The target is a peptidase C39 domain-containing protein from Gammaproteobacteria.

Target sequence: MKQYDLVSQEDEWGCGAACVASLLGVTYREAKKLVEDIKGRSVNAKPHGLELHHIALALQAEGVKVIADWDPAVPASEGTIVCIGGESRYKYEHYILKTPNGWMDPWYDLDESNMVAKYRKDYPNGADFLVALIPV

Starting minibinder sequence: SRRERRIRFLRRQLRRYSNLEELSLRREGDYWVRRVRAENFILIFYVPATQKPPENIDDVVRGISAMVIEPLA

Backbone model:
Amino acid sequence: MKQYDLVSQEDEWGCGAACVASLLGVTYREAKKLVEDIKGRSVNAKPHGLELHHIALALQAEGVKVIADWDPAVPASEGTIVCIGGESRYKYEHYILKTPNGWMDPWYDLDESNMVAKYRKDYPNGADFLVALIPV
Amino acid sequence: SRRERRIRFLRRQLRRYSNLEELSLRREGDYWVRRVRAENFILIFYVPATQKPPENIDDVVRGISAMVIEPLA
């Protein structure tokens, strides 16, 4: 796996793990193990998914230091993971990764049951910026 | 509003941490820097020094600029 490759999430609550996988250039399974070791339970266990500290601490253990930034200006730097929200499509929040190829979205079409990653040229329409994890 | 949604999101995350322990509140350059211990890591909150010193976690949530997450040594 190369850094910033498309990584489809393989769990309903696996978008954060897929972003970590793409950022580190590892498989989804490898990234899932890294974050679940920090979380202490499956991404599928309640509370579902990953909190910011699960992602930040897993990345730091692999040599990538990040800062959480609440400024709504979309970060331009490669390797930034953004948590997006909203009232409808993204109400359970979603993680995407800034790459040289655009925004790596681990489940590009949330209306589809198949979780397929794609790059977005632009920040998703209708997505509310919640927080960015920015490499430093 | 979008700001209110971000505030609710951060507040929800912090409420998942049990037994938050305040370590310090100091002015460092252009920021009030508040450090708290959560479970197995430290949260470091940066609030612009143009604001009053944050007296509690709710003040932090409303004024936060950035947060650093560090493992315990």

Every structure and every verdict on binding here comes from computation, and none has been measured.

Round 1. When R5D+R6Y+F41H is introduced into the starting design, the predicted complex is weaker. In the binder's first helix, Arg5 forms salt bridges with target Glu87 and Asp128. Asp5 loses them and puts a negative charge beside Asp128, a likely source of repulsion. Binder Tyr6 keeps the arginine's contact with target Trp70 and Leu130 but not with Pro72 or Phe129, while His41, on the binder's third strand, touches the same residues as Phe41. The starting design remains the baseline.

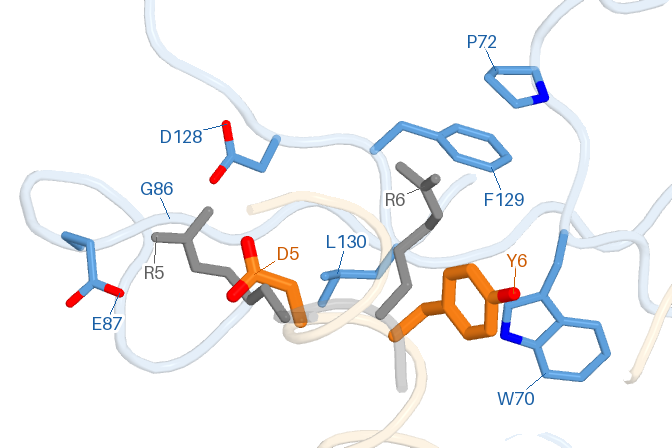
R5D+R6Y near target Trp70, Glu87, Asp128 and Leu130, with old side chains in gray, new ones in orange and target residues in blue. In every panel, a dashed line is a polar contact in that particular model; the text follows the consensus of the predictions, so the two can differ.

Round 2. Here's what R2Y+F9Y+R16A does to this binder: it raises predicted affinity. Like Phe9, binder Tyr9 sits against target Cys83, Glu93, Leu130 and Val131, but it also reaches Trp70. Binder Tyr2 trades a salt bridge with target Asp128 for a hydrogen bond to the backbone of Phe129. Binder Ala16 still touches target Glu51 but cannot pair with its charge. Fuller aromatic packing may outweigh the lost salt bridges, though no substitution is isolated. All three enter the baseline.

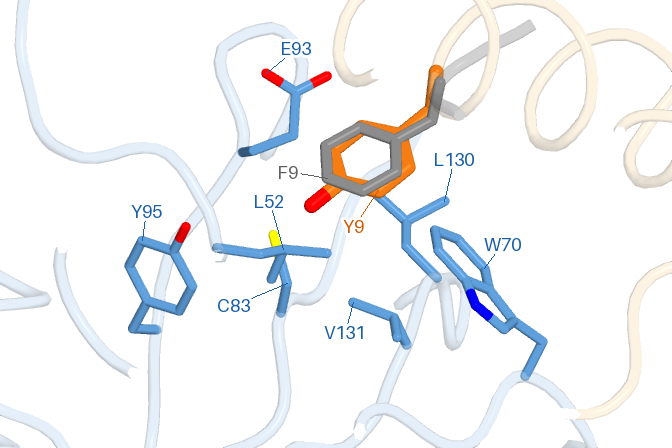
F9Y among target Trp70, Cys83, Glu93, Leu130 and Val131.

Round 3. It would seem that I64F+A66S+I69L leaves modelled affinity for the target far lower. Ile69, on the binder's fourth strand, rests against His53, Ala56 and Leu57 of a target helix, and Leu69 no longer reaches Leu57. In the binder loop before that strand, Phe64 keeps the contact with target Trp70, while binder Ser66 only grazes the surface. Leucine is about as hydrophobic as isoleucine, so shape may matter, but these small differences do not fully explain so large a drop. The baseline is unchanged.

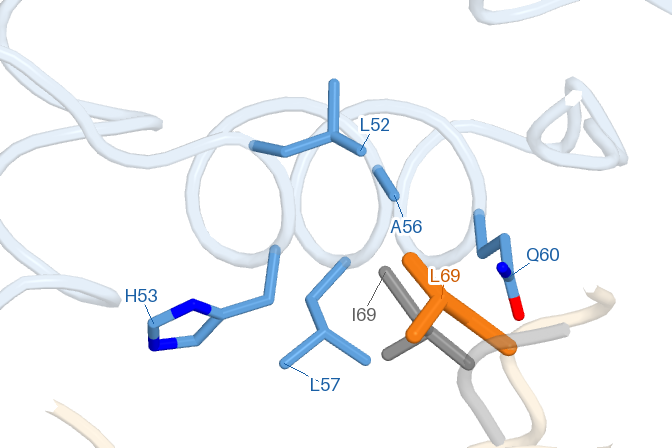
I69L beside target Leu52, His53, Ala56, Leu57 and Gln60.

Round 4. With Y2R+S18G+A66H in place, predicted binding rises. Binder Arg2 returns, restoring its salt bridge with target Asp128. On the binder's fourth strand, Ala66 hardly reaches the target, whereas the larger His66 lies against target Ile67 and Asp69. Binder loop position 18 has no lasting contact as either serine or glycine. The recovered charge pair and the added packing are both plausible contributors, and this variant becomes the baseline.

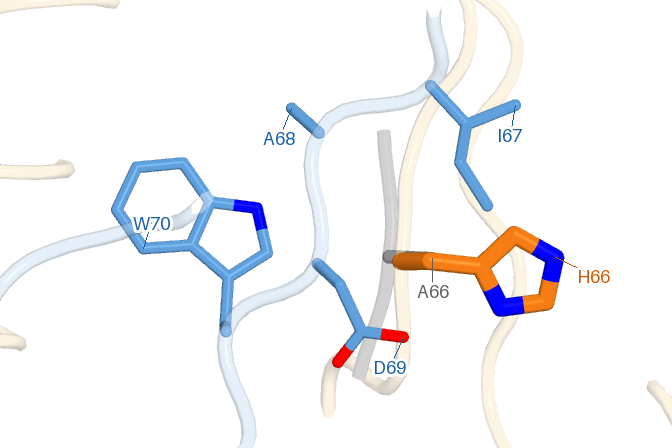
A66H alongside target Ile67, Ala68, Asp69 and Trp70.

Round 5. If Y17A+D58E is applied to the binder, binding is expected to go up. In the binder's first helix, Tyr17 leans on target His53, which Ala17 only brushes. Position 58, in the binder's second helix, has no steady partner on the target before or after. Elsewhere, binder Ile69 gains contact with target Leu52. Removing the bulky ring might let the strand settle against that hydrophobic surface, but the contacts offer no firm explanation. Both substitutions are carried forward.

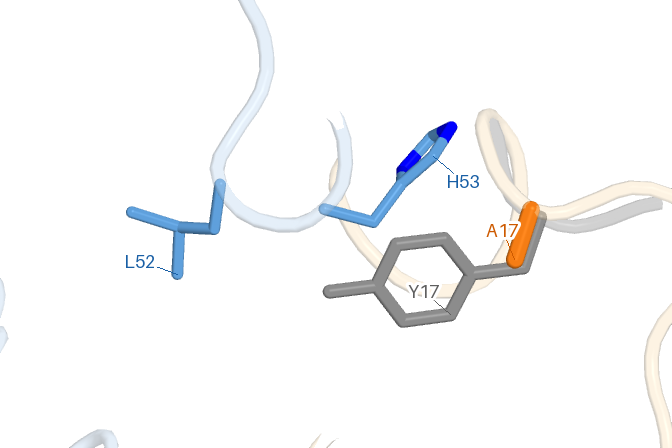
Y17A next to target Leu52 and His53.

Round 6. When R12N+I64Y+P71Q is introduced, the modelled complex is weaker. Binder Arg12 forms salt bridges from the first helix to target Glu51 and Glu93, and the shorter, neutral Asn12 holds neither. Binder Tyr64 and Gln71 keep their predecessors' contacts with target Trp70 and Leu57, respectively. Packing around Trp70 also shifts, with binder Arg6 and Phe45 gaining contact and Tyr9 losing it. The missing salt bridges seem the likeliest cost. The baseline stays.

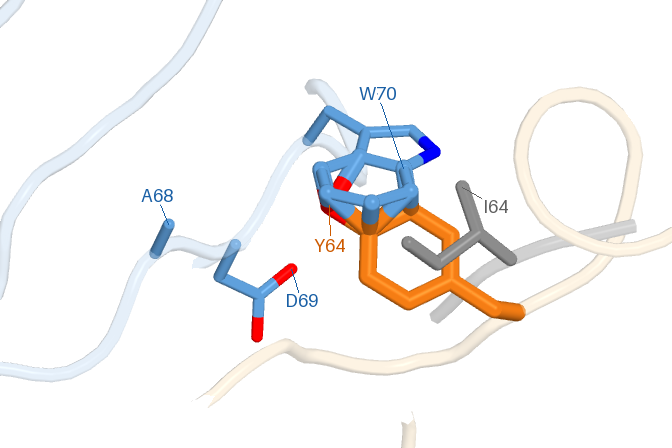
I64Y near target Ala68, Asp69 and Trp70.

Round 7. Here's what Y9F+H66R+M67Q does: it lowers computed affinity. Binder Phe9 keeps most of the tyrosine's neighbours but loses target Leu130. On the binder's fourth strand, Gln67 preserves the backbone pairing with target Ala68, yet replaces methionine's packing against Trp70 with a hydrogen bond. Binder Arg66 gains a salt bridge to target Asp69, while those from binder Arg2 to target Asp128 and from binder Arg5 to target Glu87 disappear. Lost packing and lost charge pairs could both contribute, and nothing is kept.

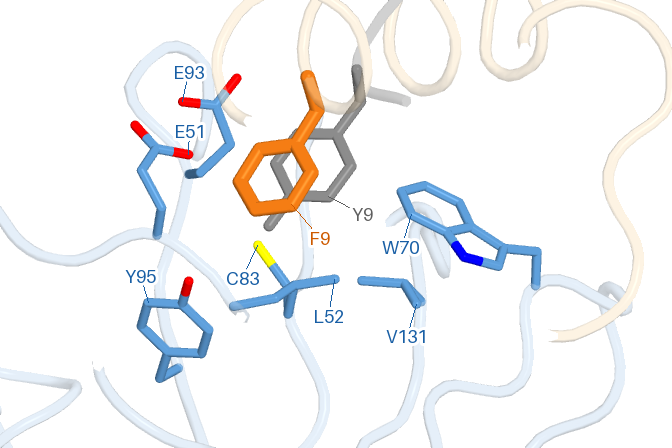
Y9F among target Leu52, Trp70, Cys83, Glu93 and Val131.

Round 8. It would seem that Q13Y+A17S+E70Y leaves predicted affinity lower. Gln13, in the binder's first helix, hydrogen-bonds to target Glu51 and the backbone of Leu52. Tyr13 covers this area but bonds to target His53 instead, and binder Tyr9 and Ala16 lose touch with target Leu52 and Glu51, respectively. Binder Ser17 and Tyr70 stay at the fringe of the interface. A flexible amide may fit these polar groups better than a rigid ring does. The baseline is retained.

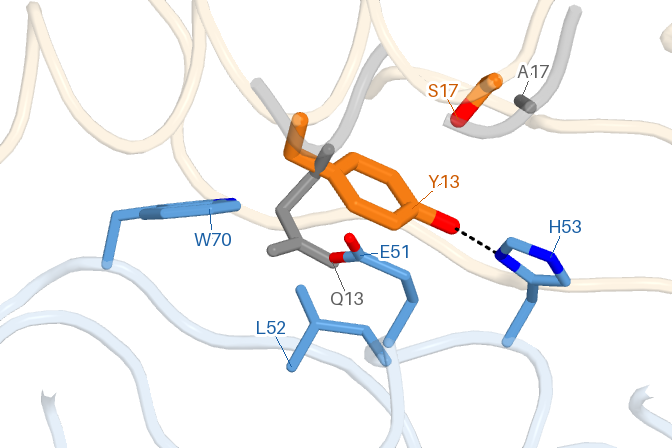
Q13Y+A17S beside target Glu51, Leu52, His53 and Trp70.

Round 9. With Y9F+N19D+M67Q in place, modelled binding falls. This time binder Phe9 retains all of the tyrosine's partners, and binder loop position 19 has no stable contact in either form. Binder Gln67 again exchanges packing against target Trp70 for a hydrogen bond, and binder Arg2 again loses its salt bridge. The overlap with round 7 points to Y9F, M67Q or both, without separating them. The baseline does not move.

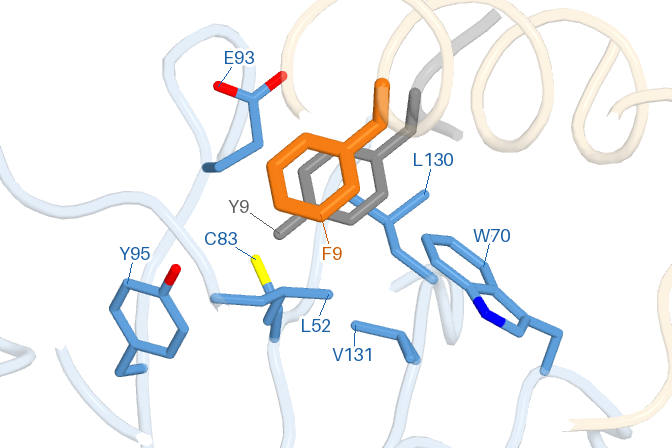
Y9F with target Leu52, Trp70, Cys83, Tyr95 and Leu130.

Round 10. If A16K+A17N+S65N is applied, binding is predicted to go down. Binder Lys16 adds a salt bridge with target Glu51, binder Asn17 remains marginal, and binder Asn65 keeps the fourth strand's backbone hydrogen bond to target Trp70. However, binder Tyr9 and Gln13 both lose target Leu52, and binder Ile69 loses its backbone hydrogen bond to target Gln60. The new charge pair may be too little to repay those losses. The variant is set aside.

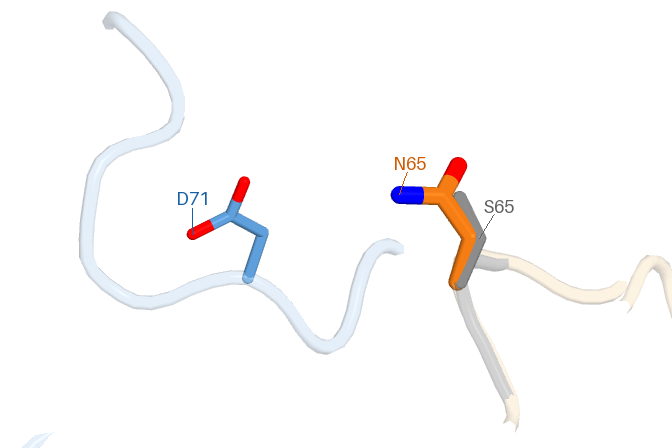
S65N next to target Asp71.

Round 11. When S65K+I69S+E70Q is introduced, the predicted complex is far weaker. Small, polar Ser69 on the binder gives up all of isoleucine's packing against target Leu52, His53, Ala56 and Leu57. Binder Lys65 gains a salt bridge with target Asp71 but loses the backbone bond to Trp70, while binder Gln70 stays peripheral. The strand thus loses a hydrophobic anchor and part of its backbone pairing, which probably explains the size of the drop. The baseline stands.

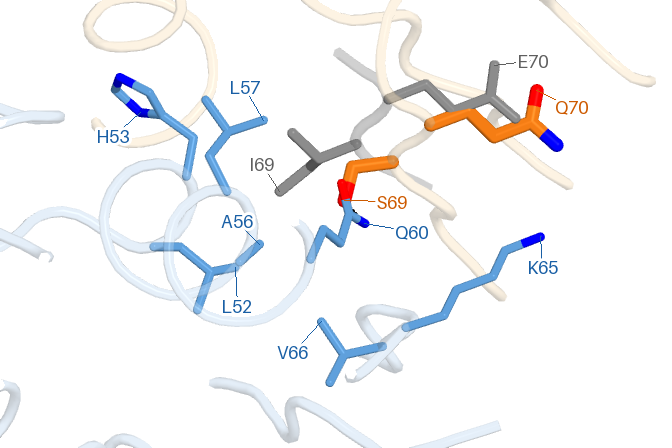
I69S+E70Q near target Leu52, His53, Ala56, Leu57, Gln60 and Lys65.

Round 12. Here's what R2V+R5P+M67E does to the baseline: it lowers expected affinity. Binder Val2 and Pro5 cannot form the arginines' salt bridges to the acidic patch of target Glu87 and Asp128, and proline may also disturb the helix. Binder Glu67, like glutamine, hydrogen-bonds to target Trp70 where methionine supplies nonpolar contact. A new hydrogen bond from binder Tyr9 to target Tyr95 apparently does not compensate. None of the substitutions is carried forward.

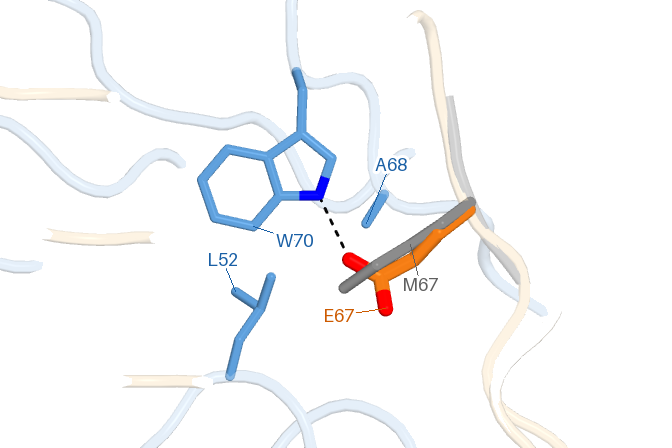
M67E beside target Leu52, Ala68 and Trp70.

Round 13. It would seem that R2H+R6N+Y9A leaves computed affinity far lower. Binder Tyr9 spans target Leu52, Trp70, Cys83, Glu93, Leu130 and Val131, of which Ala9 reaches only Leu130. Binder Asn6 hydrogen-bonds to the backbone of target Leu130 but loses the arginine's packing along Pro72, Phe129 and Leu130. Binder His2 lacks the salt bridge to target Asp128. Emptying the ring's pocket is probably costly, though all three substitutions remove something. The baseline is kept.

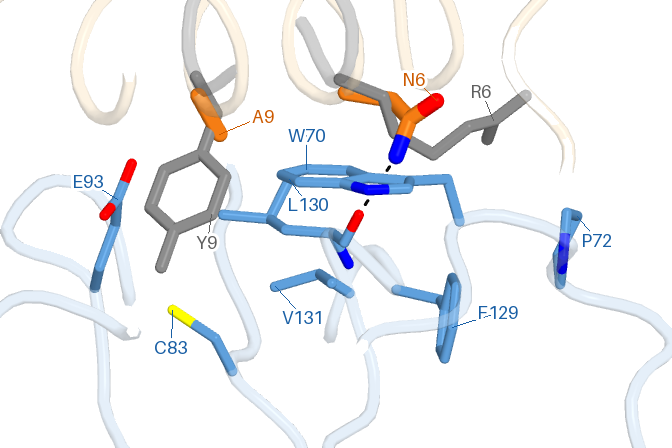
R6N+Y9A among target Trp70, Pro72, Cys83, Phe129, Leu130 and Val131.

Round 14. With R2V+M67L+I69W in place, predicted binding falls sharply. Binder Trp69 reaches target Ala68 and Leu133 but loses Leu57. Binder Leu67 still touches target Trp70 but no longer packs against Ala68, and binder Val2 forfeits a salt bridge. Along the strand, binder Ser65 loses its backbone bond to target Trp70, and binder Pro71 leaves target Leu57. This suggests that the new side chains, perhaps the bulky indole especially, push the strand out of position. The variant is dropped.

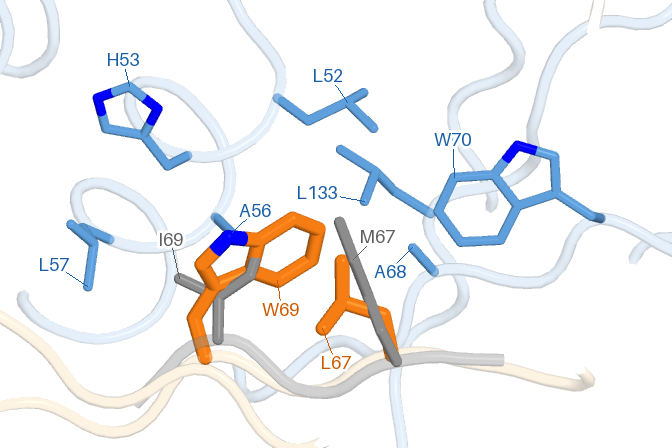
M67L+I69W against target Leu52, His53, Leu57, Ala68, Trp70 and Leu133.

Round 15. If H66K+M67Q is applied to the binder, modelled binding goes down. Binder Lys66 forms salt bridges with target Asp69 and Asp71, while binder Gln67 once more swaps packing against target Trp70 for a hydrogen bond. Binder Arg2 loses its salt bridge, and binder Arg6 slips off target Pro72 and Phe129. M67Q is common to this round and rounds 7 and 9, which suggests that a polar group suits the site poorly, although it is not tested alone. The baseline remains.

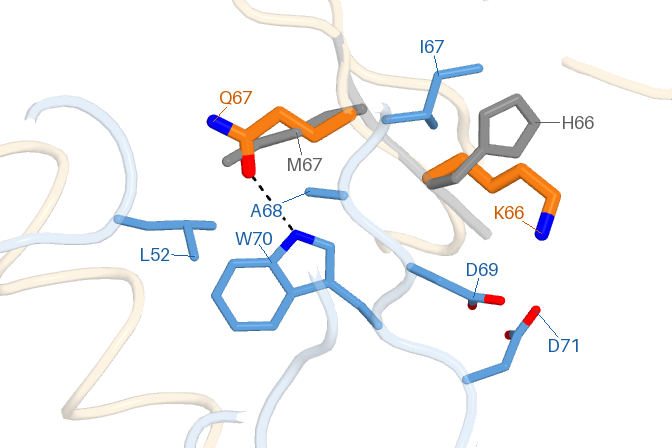
H66K+M67Q alongside target Ala68, Asp69, Trp70 and Asp71.

Round 16. When Y9W+H66N is introduced, the computed complex is much weaker. Binder Trp9 keeps most of the pocket but loses target Trp70. Nearby, binder Arg5 and Gln13 lose their packing against target Leu130 and Leu52, respectively. Binder Asn66 touches target Asp69 as histidine does. The larger ring may keep the helix from seating closely, though the contact changes are modest for so large an effect. Neither substitution is adopted.

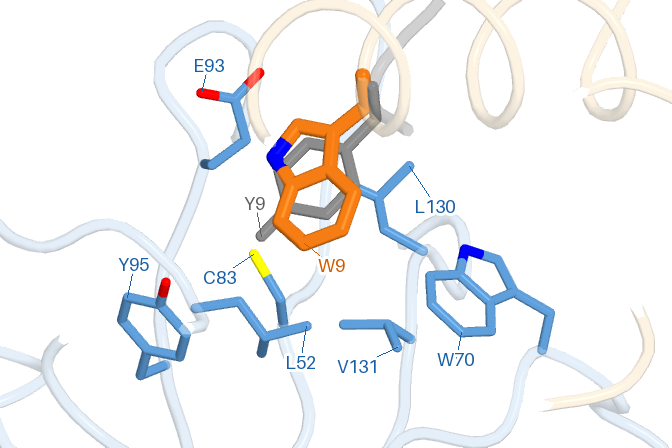
Y9W among target Leu52, Trp70, Cys83, Glu93, Leu130 and Val131.

Round 17. Here's what R6E+M67F does to this binder: it greatly lowers predicted affinity. Binder Glu6 loses the arginine's packing against target Pro72, Phe129 and Leu130, and brings negative charge toward an already acidic surface. Binder Phe67 keeps methionine's partners, but binder Ser65 loses its backbone bond to target Trp70, and binder Arg5 loses target Gly86 and Leu130. Both helix and strand appear less well seated. The baseline is unchanged.

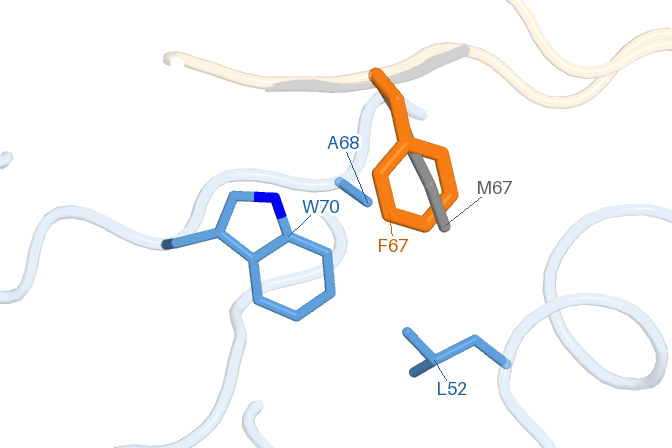
M67F next to target Leu52, Ala68 and Trp70.

The best design overall is the round 5 variant. It differs from the start by F9Y+R16A+Y17A+S18G+D58E+A66H, ranks far above it in predicted binding, and has a confidently modelled interface.

Final sequence: SRRERRIRYLRRQLRAAGNLEELSLRREGDYWVRRVRAENFILIFYVPATQKPPENIEDVVRGISHMVIEPLA

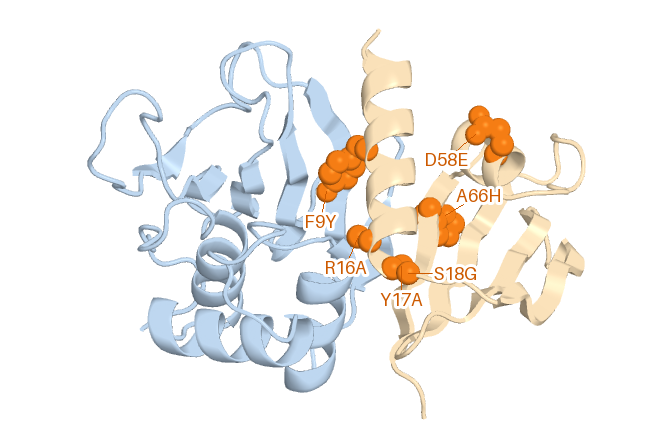
The whole final complex, with the target in pale blue, the binder in pale orange and the side chains that differ from the start as orange spheres.

The predictions favor a binder that holds target Trp70 and Leu52 between a helix and a strand. Because every round combines substitutions, the preference at each position is an inference. On the binder's helix, tyrosine is favored at position 9, in the pocket lined by target Trp70, Cys83, Leu130 and Val131. Variants with phenylalanine there rank lower, and those with alanine or tryptophan far lower. Arginines at binder positions 2, 5 and 12 complement target Asp128, Glu87, Glu51 and Glu93. Binder Arg6 lays its long side chain along target Pro72, Phe129 and Leu130, and binder Gln13 supplies hydrogen bonds at target Glu51 and Leu52. Alanine suffices at binder positions 16 and 17.

On the binder's strand, the predictions favor intact backbone pairing from Ser65 and Met67 to target Trp70 and Ala68, with histidine at binder position 66 against target Asp69. They also favor flexible, nonpolar methionine at binder position 67 and isoleucine at 69, fitted to target Leu52, His53, Ala56 and Leu57. They weigh against acidic residues at binder positions 5 and 6, polar replacements for Met67, changes to the size or branching of Ile69, and new salt bridges that come at the cost of hydrophobic packing or backbone hydrogen bonds.